Designing a minibinder against a Synechococcus DUF3764 protein

The target is a DUF3764 domain-containing protein from an unclassified Synechococcus, and the sequence shown may be just one domain of it.

Target sequence: MSVLVMTVTTVITLKINVPFSEWVKSFDSDLGAQRHAEFGIKPLYRGVSKADRSKIVVIHQAPEGAADAFIQKYGEWISSHGVDLSTAEVGEWLEE

The binder starts as this 63-residue helical miniprotein: MSKREQFKEFLVENLGFTEEEAEKIPLKEMIDKVKYQIEILEKLFPNSPRTKKLVEKMKKLLQ

The target's site runs mainly along a helical stretch from Ala67 to Ser79 and on through Leu85, Ser86, Ala88 and Val90. It mixes nonpolar side chains such as Ile71 with the polar Gln72 and the acidic Asp68 and Glu76. Every structure and outcome here is computed, and none comes from an assay.

Each candidate is built on, and compared with, the current lead, which at first is the starting design. Replaced residues always belong to the binder, and the residues they touch belong to the target.

What happens with Asn14→Asp and Arg50→Met? Asn14 grazes the target's Gln72 and Lys73. Arg50, in the binder's fourth helix, rests on Ala69 and Gln72 and hydrogen-bonds to Gln72 and the Gly65 backbone.

Prediction: The pair is disfavored by the calculation, and no reliable complex emerges. Methionine lacks arginine's hydrogen-bonding tip, but the new negative charge at position 14 could also be responsible.

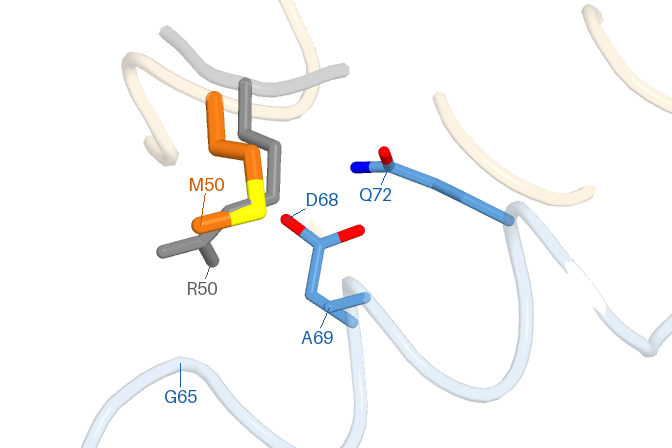
Arg50→Met near Gly65, Asp68, Ala69 and Gln72, with the old side chain gray, the new one orange and the target's residues blue. Throughout, dashed lines are the polar contacts of just the one model drawn; the discussion ignores those that don't recur across predictions.

How about Lys43→Arg with Arg50→Pro? Lys43, in the binder's third helix, lies against the target's Ser86 and hydrogen-bonds to its backbone, while Arg50 reaches Gly65, Ala69 and Gln72.

Prediction: The candidate roughly ties in silico, and the current lead stays. Arg43 bonds to the backbone of Leu85, Ser86 and Ala88 and forms a salt bridge with Glu89, whereas Pro50 only skims Gln72. A gain and a loss may be cancelling.

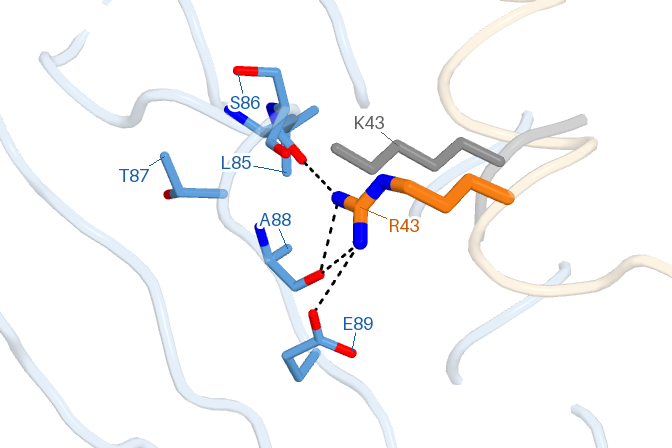
Lys43→Arg beside the target's Leu85, Ser86, Ala88 and Glu89.

What do Leu41→Phe and Arg50→Lys do? Leu41, in the third helix, sits on the target's Ile71 and Gln72, and Arg50 also meets Gln72.

Prediction: They are predicted to diminish binding, leaving the placement uncertain. The ring may crowd Ile71, or lysine may fail to reproduce arginine's contacts.

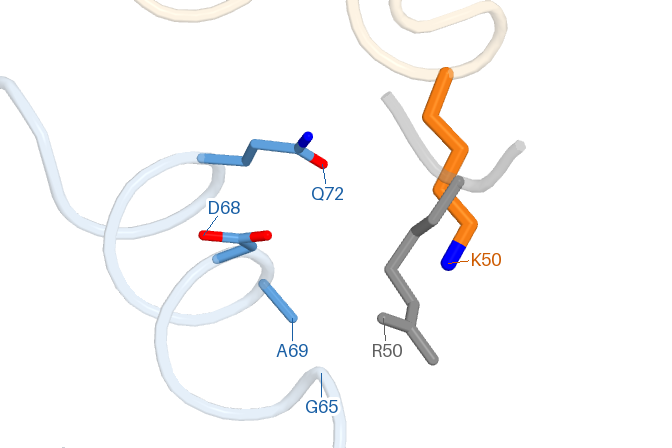
Arg50→Lys near the target's Gly65, Asp68, Ala69 and Gln72.

Where do Leu15→Phe and Thr51→Asp take us? Leu15, in a loop, brushes the target's Gln72 and Lys73. Thr51, in the fourth helix, hydrogen-bonds to Asp68.

Prediction: This candidate outperforms by a wide margin in silico and becomes the current lead. Phe15 adds only a light touch on Tyr74, and Asp51 puts a negative charge near the equally negative Asp68. The binder's Leu41 also leaves Ile71, and its Arg50 leaves Gln72 and now forms a salt bridge with Asp68. That bridge might offset the repulsion, but the contacts do not really explain so large a gain.

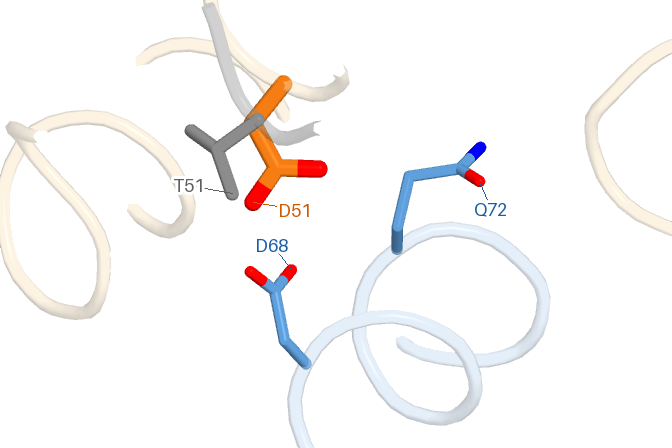
Thr51→Asp beside the target's Asp68 and Gln72.

With Phe15 and Asp51 in place, what follows from Lys43→Arg and Phe45→Tyr? Lys43 leans on the target's Ser86. Phe45, in the loop after the third helix, nestles against Asp68, Ile71 and Val90.

Prediction: The calculation strongly disfavors them and finds no dependable pose. Tyrosine's hydroxyl may suit this largely nonpolar patch poorly, though Arg43 could share the blame.

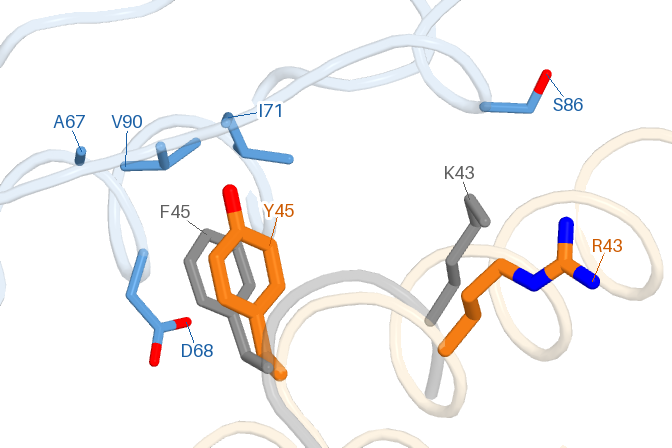
Phe45→Tyr and Lys43→Arg, overlaid on the earlier design's pose, near the target's Asp68, Ile71, Ser86 and Val90.

How do Lys43→Arg and Arg50→Pro fare on this current lead? Lys43 touches the target's Ser86, and Arg50 now pairs with Asp68 and rests on Ala69.

Prediction: They underperform badly in silico, with no settled arrangement. The same pair was neutral on the starting design, so context matters. With Asp51 close to the target's Asp68, the positive charge at position 50 may have become harder to spare.

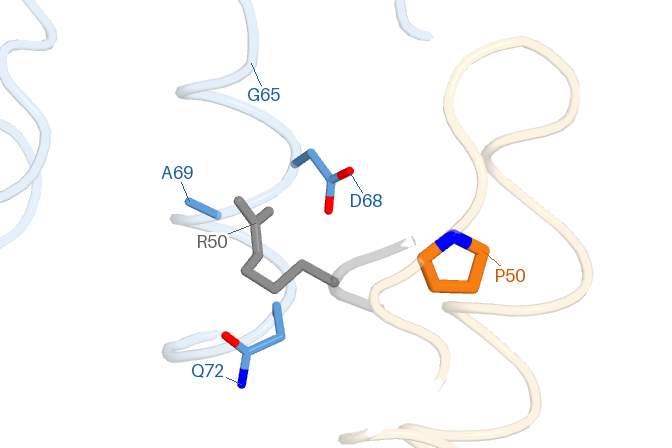
Arg50→Pro, overlaid on the earlier design's pose, near the target's Asp68 and Ala69.

What about Glu9→Lys with Phe45→Tyr? Glu9, in the first helix, has no lasting contact with the target, while Phe45 covers Asp68, Ile71 and Val90.

Prediction: Binding is predicted to diminish sharply, and the model cannot place the binder with confidence. Tyr45 is common to two poor candidates, which raises suspicion of the hydroxyl, although it is never tested alone.

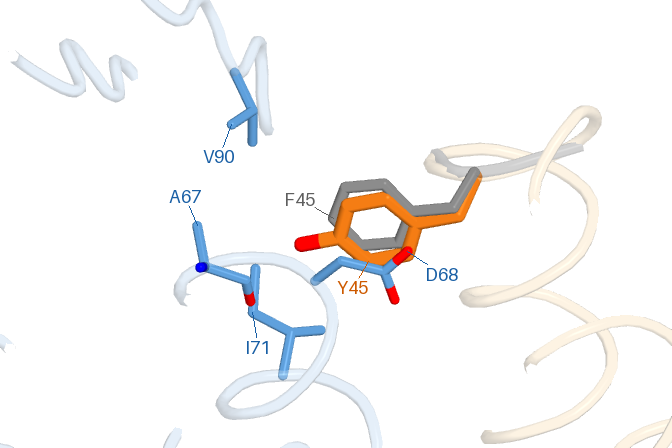
Phe45→Tyr, overlaid on the earlier design's pose, among the target's Ala67, Asp68, Ile71 and Val90.

What comes of Phe45→Ile and Ser48→His? Phe45 lies on the target's Asp68, Ile71 and Val90, and Ser48, in the same loop, hydrogen-bonds to Asp68.

Prediction: The candidate is heavily disfavored by the calculation and has no trustworthy pose. Branched isoleucine may not cover what a flat ring does, and histidine may be too bulky for serine's place.

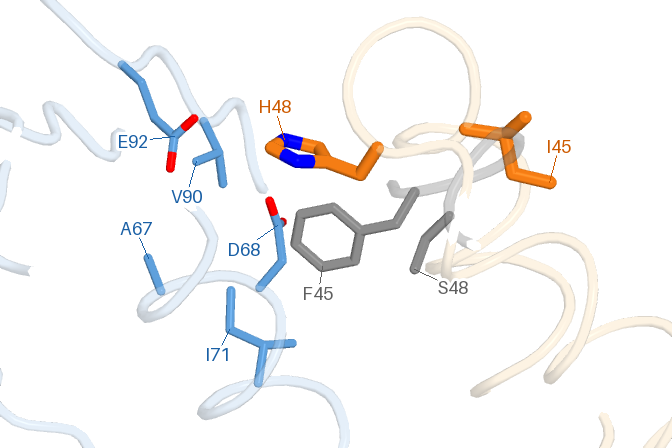
Phe45→Ile and Ser48→His near the target's Asp68, Ile71 and Val90.

And Gln37→Met with Glu42→Lys, both in the third helix? Gln37 hydrogen-bonds to the backbone of the target's Ile71 and Gln72 and lies over Gly75. Glu42 makes no regular contact.

Prediction: The pair is predicted to boost binding, and this candidate is now the current lead. Met37 gives up the hydrogen bonds and settles on Gln72 and Gly75, while Lys42 stays clear of the target. A flexible nonpolar chain may suit the surface that glycine leaves open, though Lys42 could help through overall charge, since the site is acidic.

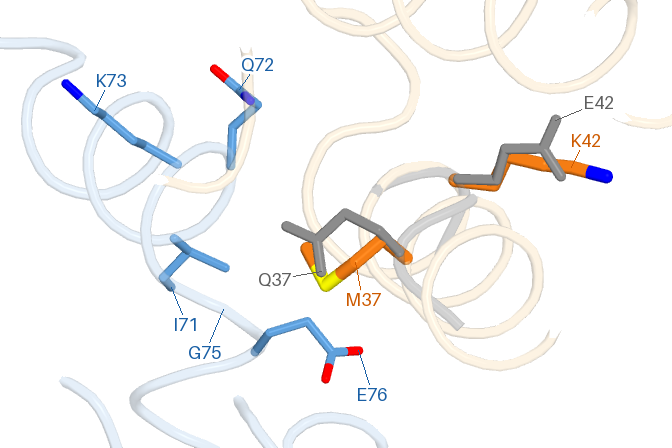
Gln37→Met and Glu42→Lys, with the target's Ile71, Gln72, Gly75 and Glu76.

Carrying Met37 and Lys42 forward, what do we get from Tyr36→Gln and Met37→His? Tyr36, also in the third helix, both touches and hydrogen-bonds to the target's Ser79. Met37 lies on Gln72 and Gly75.

Prediction: The result underperforms greatly in silico. Gln36 loses hold of the target, while His37 keeps methionine's contacts and bonds to the Ile71 backbone. The binder's Leu41, Leu44 and Phe45 gain some packing, but its Lys33 stops packing on Glu76 and its Arg50 loses the bridge to Asp68. The losses probably outweigh the gains.

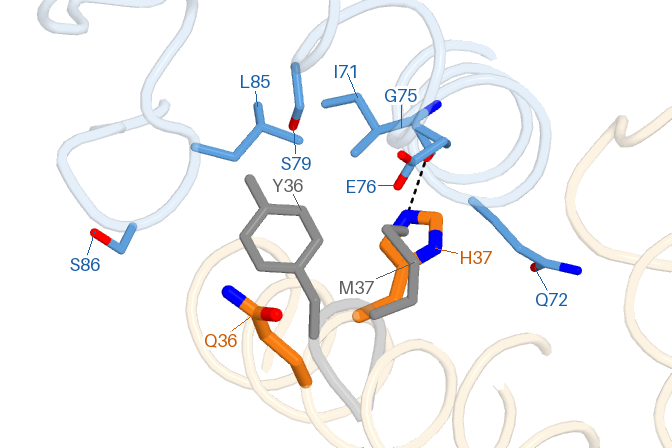
Met37→His and Tyr36→Gln near the target's Ile71, Gln72, Gly75 and Ser79.

What is the effect of Phe17→Tyr and Asp51→Gly? Phe17, in a loop, just reaches the target's Glu76, and Asp51 sits near the like-charged Asp68.

Prediction: The calculation disfavors this pair by a long way. Tyr17 gains a hydrogen bond to Glu76, and Gly51 faintly touches Gln72. Elsewhere the binder's Ser48 and Arg50 pick up Gln72, its Asn14 and Met37 lose it, Met37 meets Glu76, and its Leu44 comes off Ile71. Glycine may loosen the fourth helix, so removing an apparent repulsion is no guarantee of improvement.

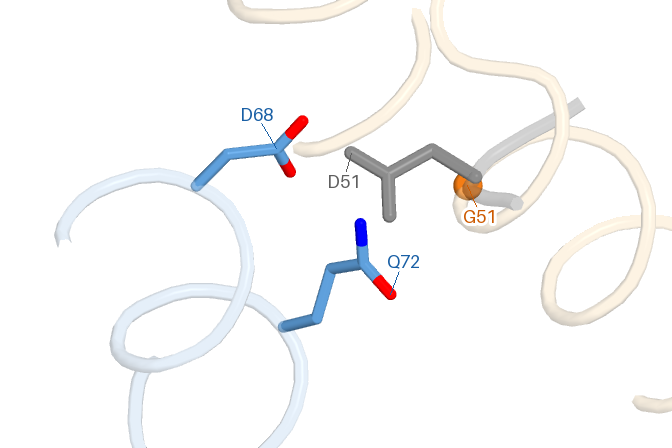
Asp51→Gly beside the target's Asp68 and Gln72.

What if we make Phe15→Leu and Phe45→Met? Phe15 lightly meets the target's Gln72, Lys73 and Tyr74, and Phe45 presses on Asp68, Ile71 and Val90.

Prediction: A steep drop in binding is predicted, without a convincing complex. Either ring may be missed, but the result fits the idea that position 45 needs phenylalanine's shape as well as its nonpolar character.

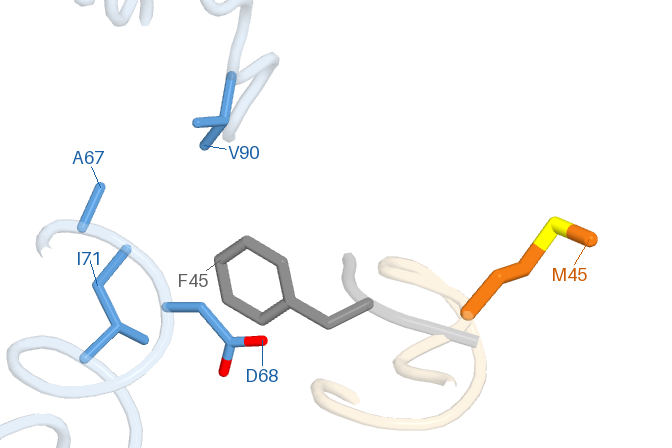
Phe45→Met, overlaid on the earlier design's pose, among the target's Ala67, Asp68, Ile71 and Val90.

How does the design respond to Phe15→Tyr and Met37→Lys? Phe15 sits at the fringe, by the target's Gln72, Lys73 and Tyr74, while Met37 covers Gln72 and Gly75.

Prediction: It underperforms severely in silico, and its docking is unresolved. Burying a charge against Gly75 could be costly, although the hydroxyl at position 15 cannot be cleared.

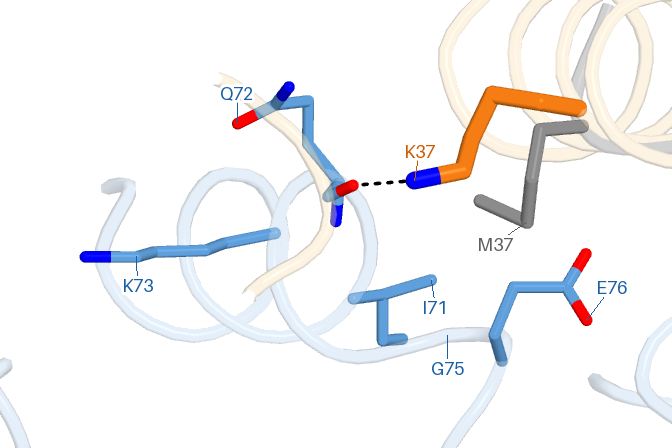
Met37→Lys near the target's Gln72, Gly75 and Glu76.

What should we expect of Lys33→His and Leu54→Val? Lys33, in the third helix, lies along the target's Glu76 and forms a salt bridge with it. Leu54, in the fourth, contacts Gln72.

Prediction: These replacements are strongly disfavored by the calculation, which yields no firm pose. Both shorten a side chain, and histidine is mostly uncharged, so either contact may fall out of reach.

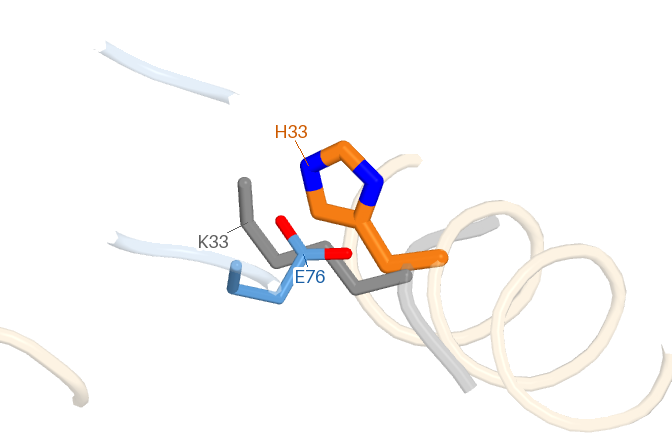
Lys33→His, overlaid on the earlier design's pose, beside the target's Glu76.

How do Tyr36→Phe and Met37→Thr compare with the current lead? Tyr36 lies against the target's Ser79 and hydrogen-bonds to it, and Met37 spans Gln72 and Gly75.

Prediction: They are predicted to diminish binding substantially, and no clear binding mode appears. Phenylalanine cannot make that hydrogen bond, and threonine is probably too short to stand in for methionine.

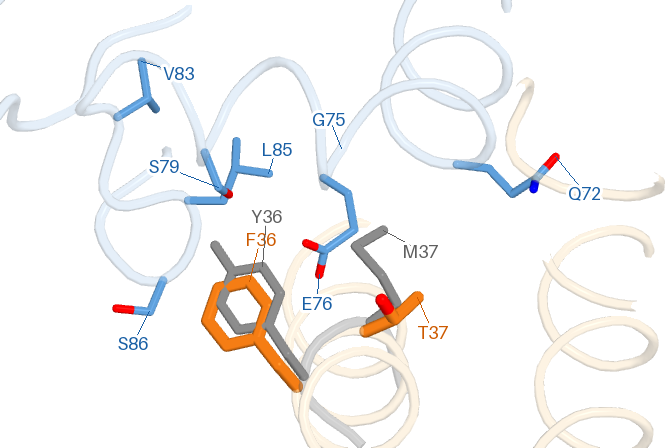
Tyr36→Phe and Met37→Thr, overlaid on the earlier design's pose, near the target's Gln72, Gly75 and Ser79.

What do Lys43→Glu and Ser48→Phe bring? Lys43 rests on the target's Ser86, and Ser48 hydrogen-bonds to Asp68.

Prediction: The candidate falls far behind in silico, with its position on the target in doubt. Glu43 may be repelled by the target's nearby Glu89, and Phe48 puts a bulky ring where a small hydrogen-bond donor sat.

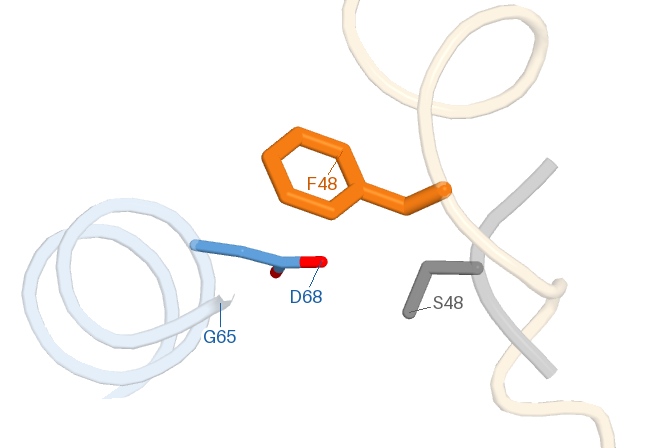
Ser48→Phe, overlaid on the earlier design's pose, near the target's Gly65 and Asp68.

The best design overall carries Leu15→Phe, Gln37→Met, Glu42→Lys and Thr51→Asp. It far outperforms the starting design in silico, and its interface is modelled with confidence.

Final sequence: MSKREQFKEFLVENFGFTEEEAEKIPLKEMIDKVKYMIEILKKLFPNSPRDKKLVEKMKKLLQ

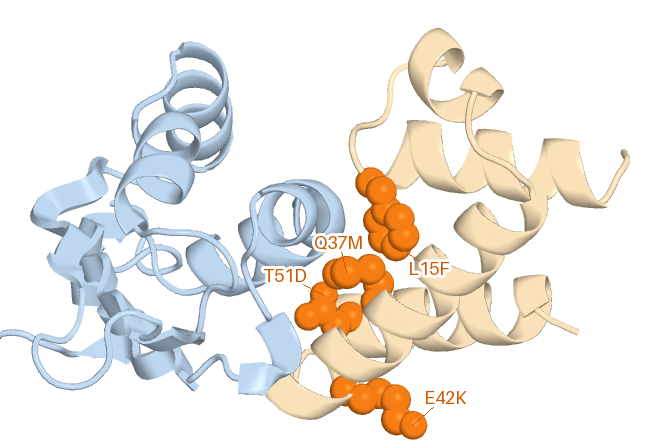
The whole final complex, with the target pale blue, the binder pale orange and the side chains that differ from the start as orange spheres.

So what does this target want from a binder? The predictions favor a nonpolar core, with the binder's Phe45 on the target's Ile71 and Val90, Leu44 on Ile71 and Ala88, and Ile40 on Leu85 and Ser86. The binder's Met37, Leu41 and Leu54 gather around the target's Gln72. Around that core they favor long, positive side chains at Lys33 and Arg50, facing the target's Glu76 and Asp68, and hydroxyls at Tyr36 and Ser48, bonding to Ser79 and Asp68. Lys43 is best kept against the target's Ser86, and Phe15 and Asp51 are best kept together, though their benefit is unexplained.

The predictions argue against replacing Phe45, enlarging Ser48, stripping the hydroxyl from Tyr36, putting a short or charged residue at position 37, or removing Arg50 once Asp51 is present. Because replacements always come in pairs here, each of these single-position lessons remains an inference.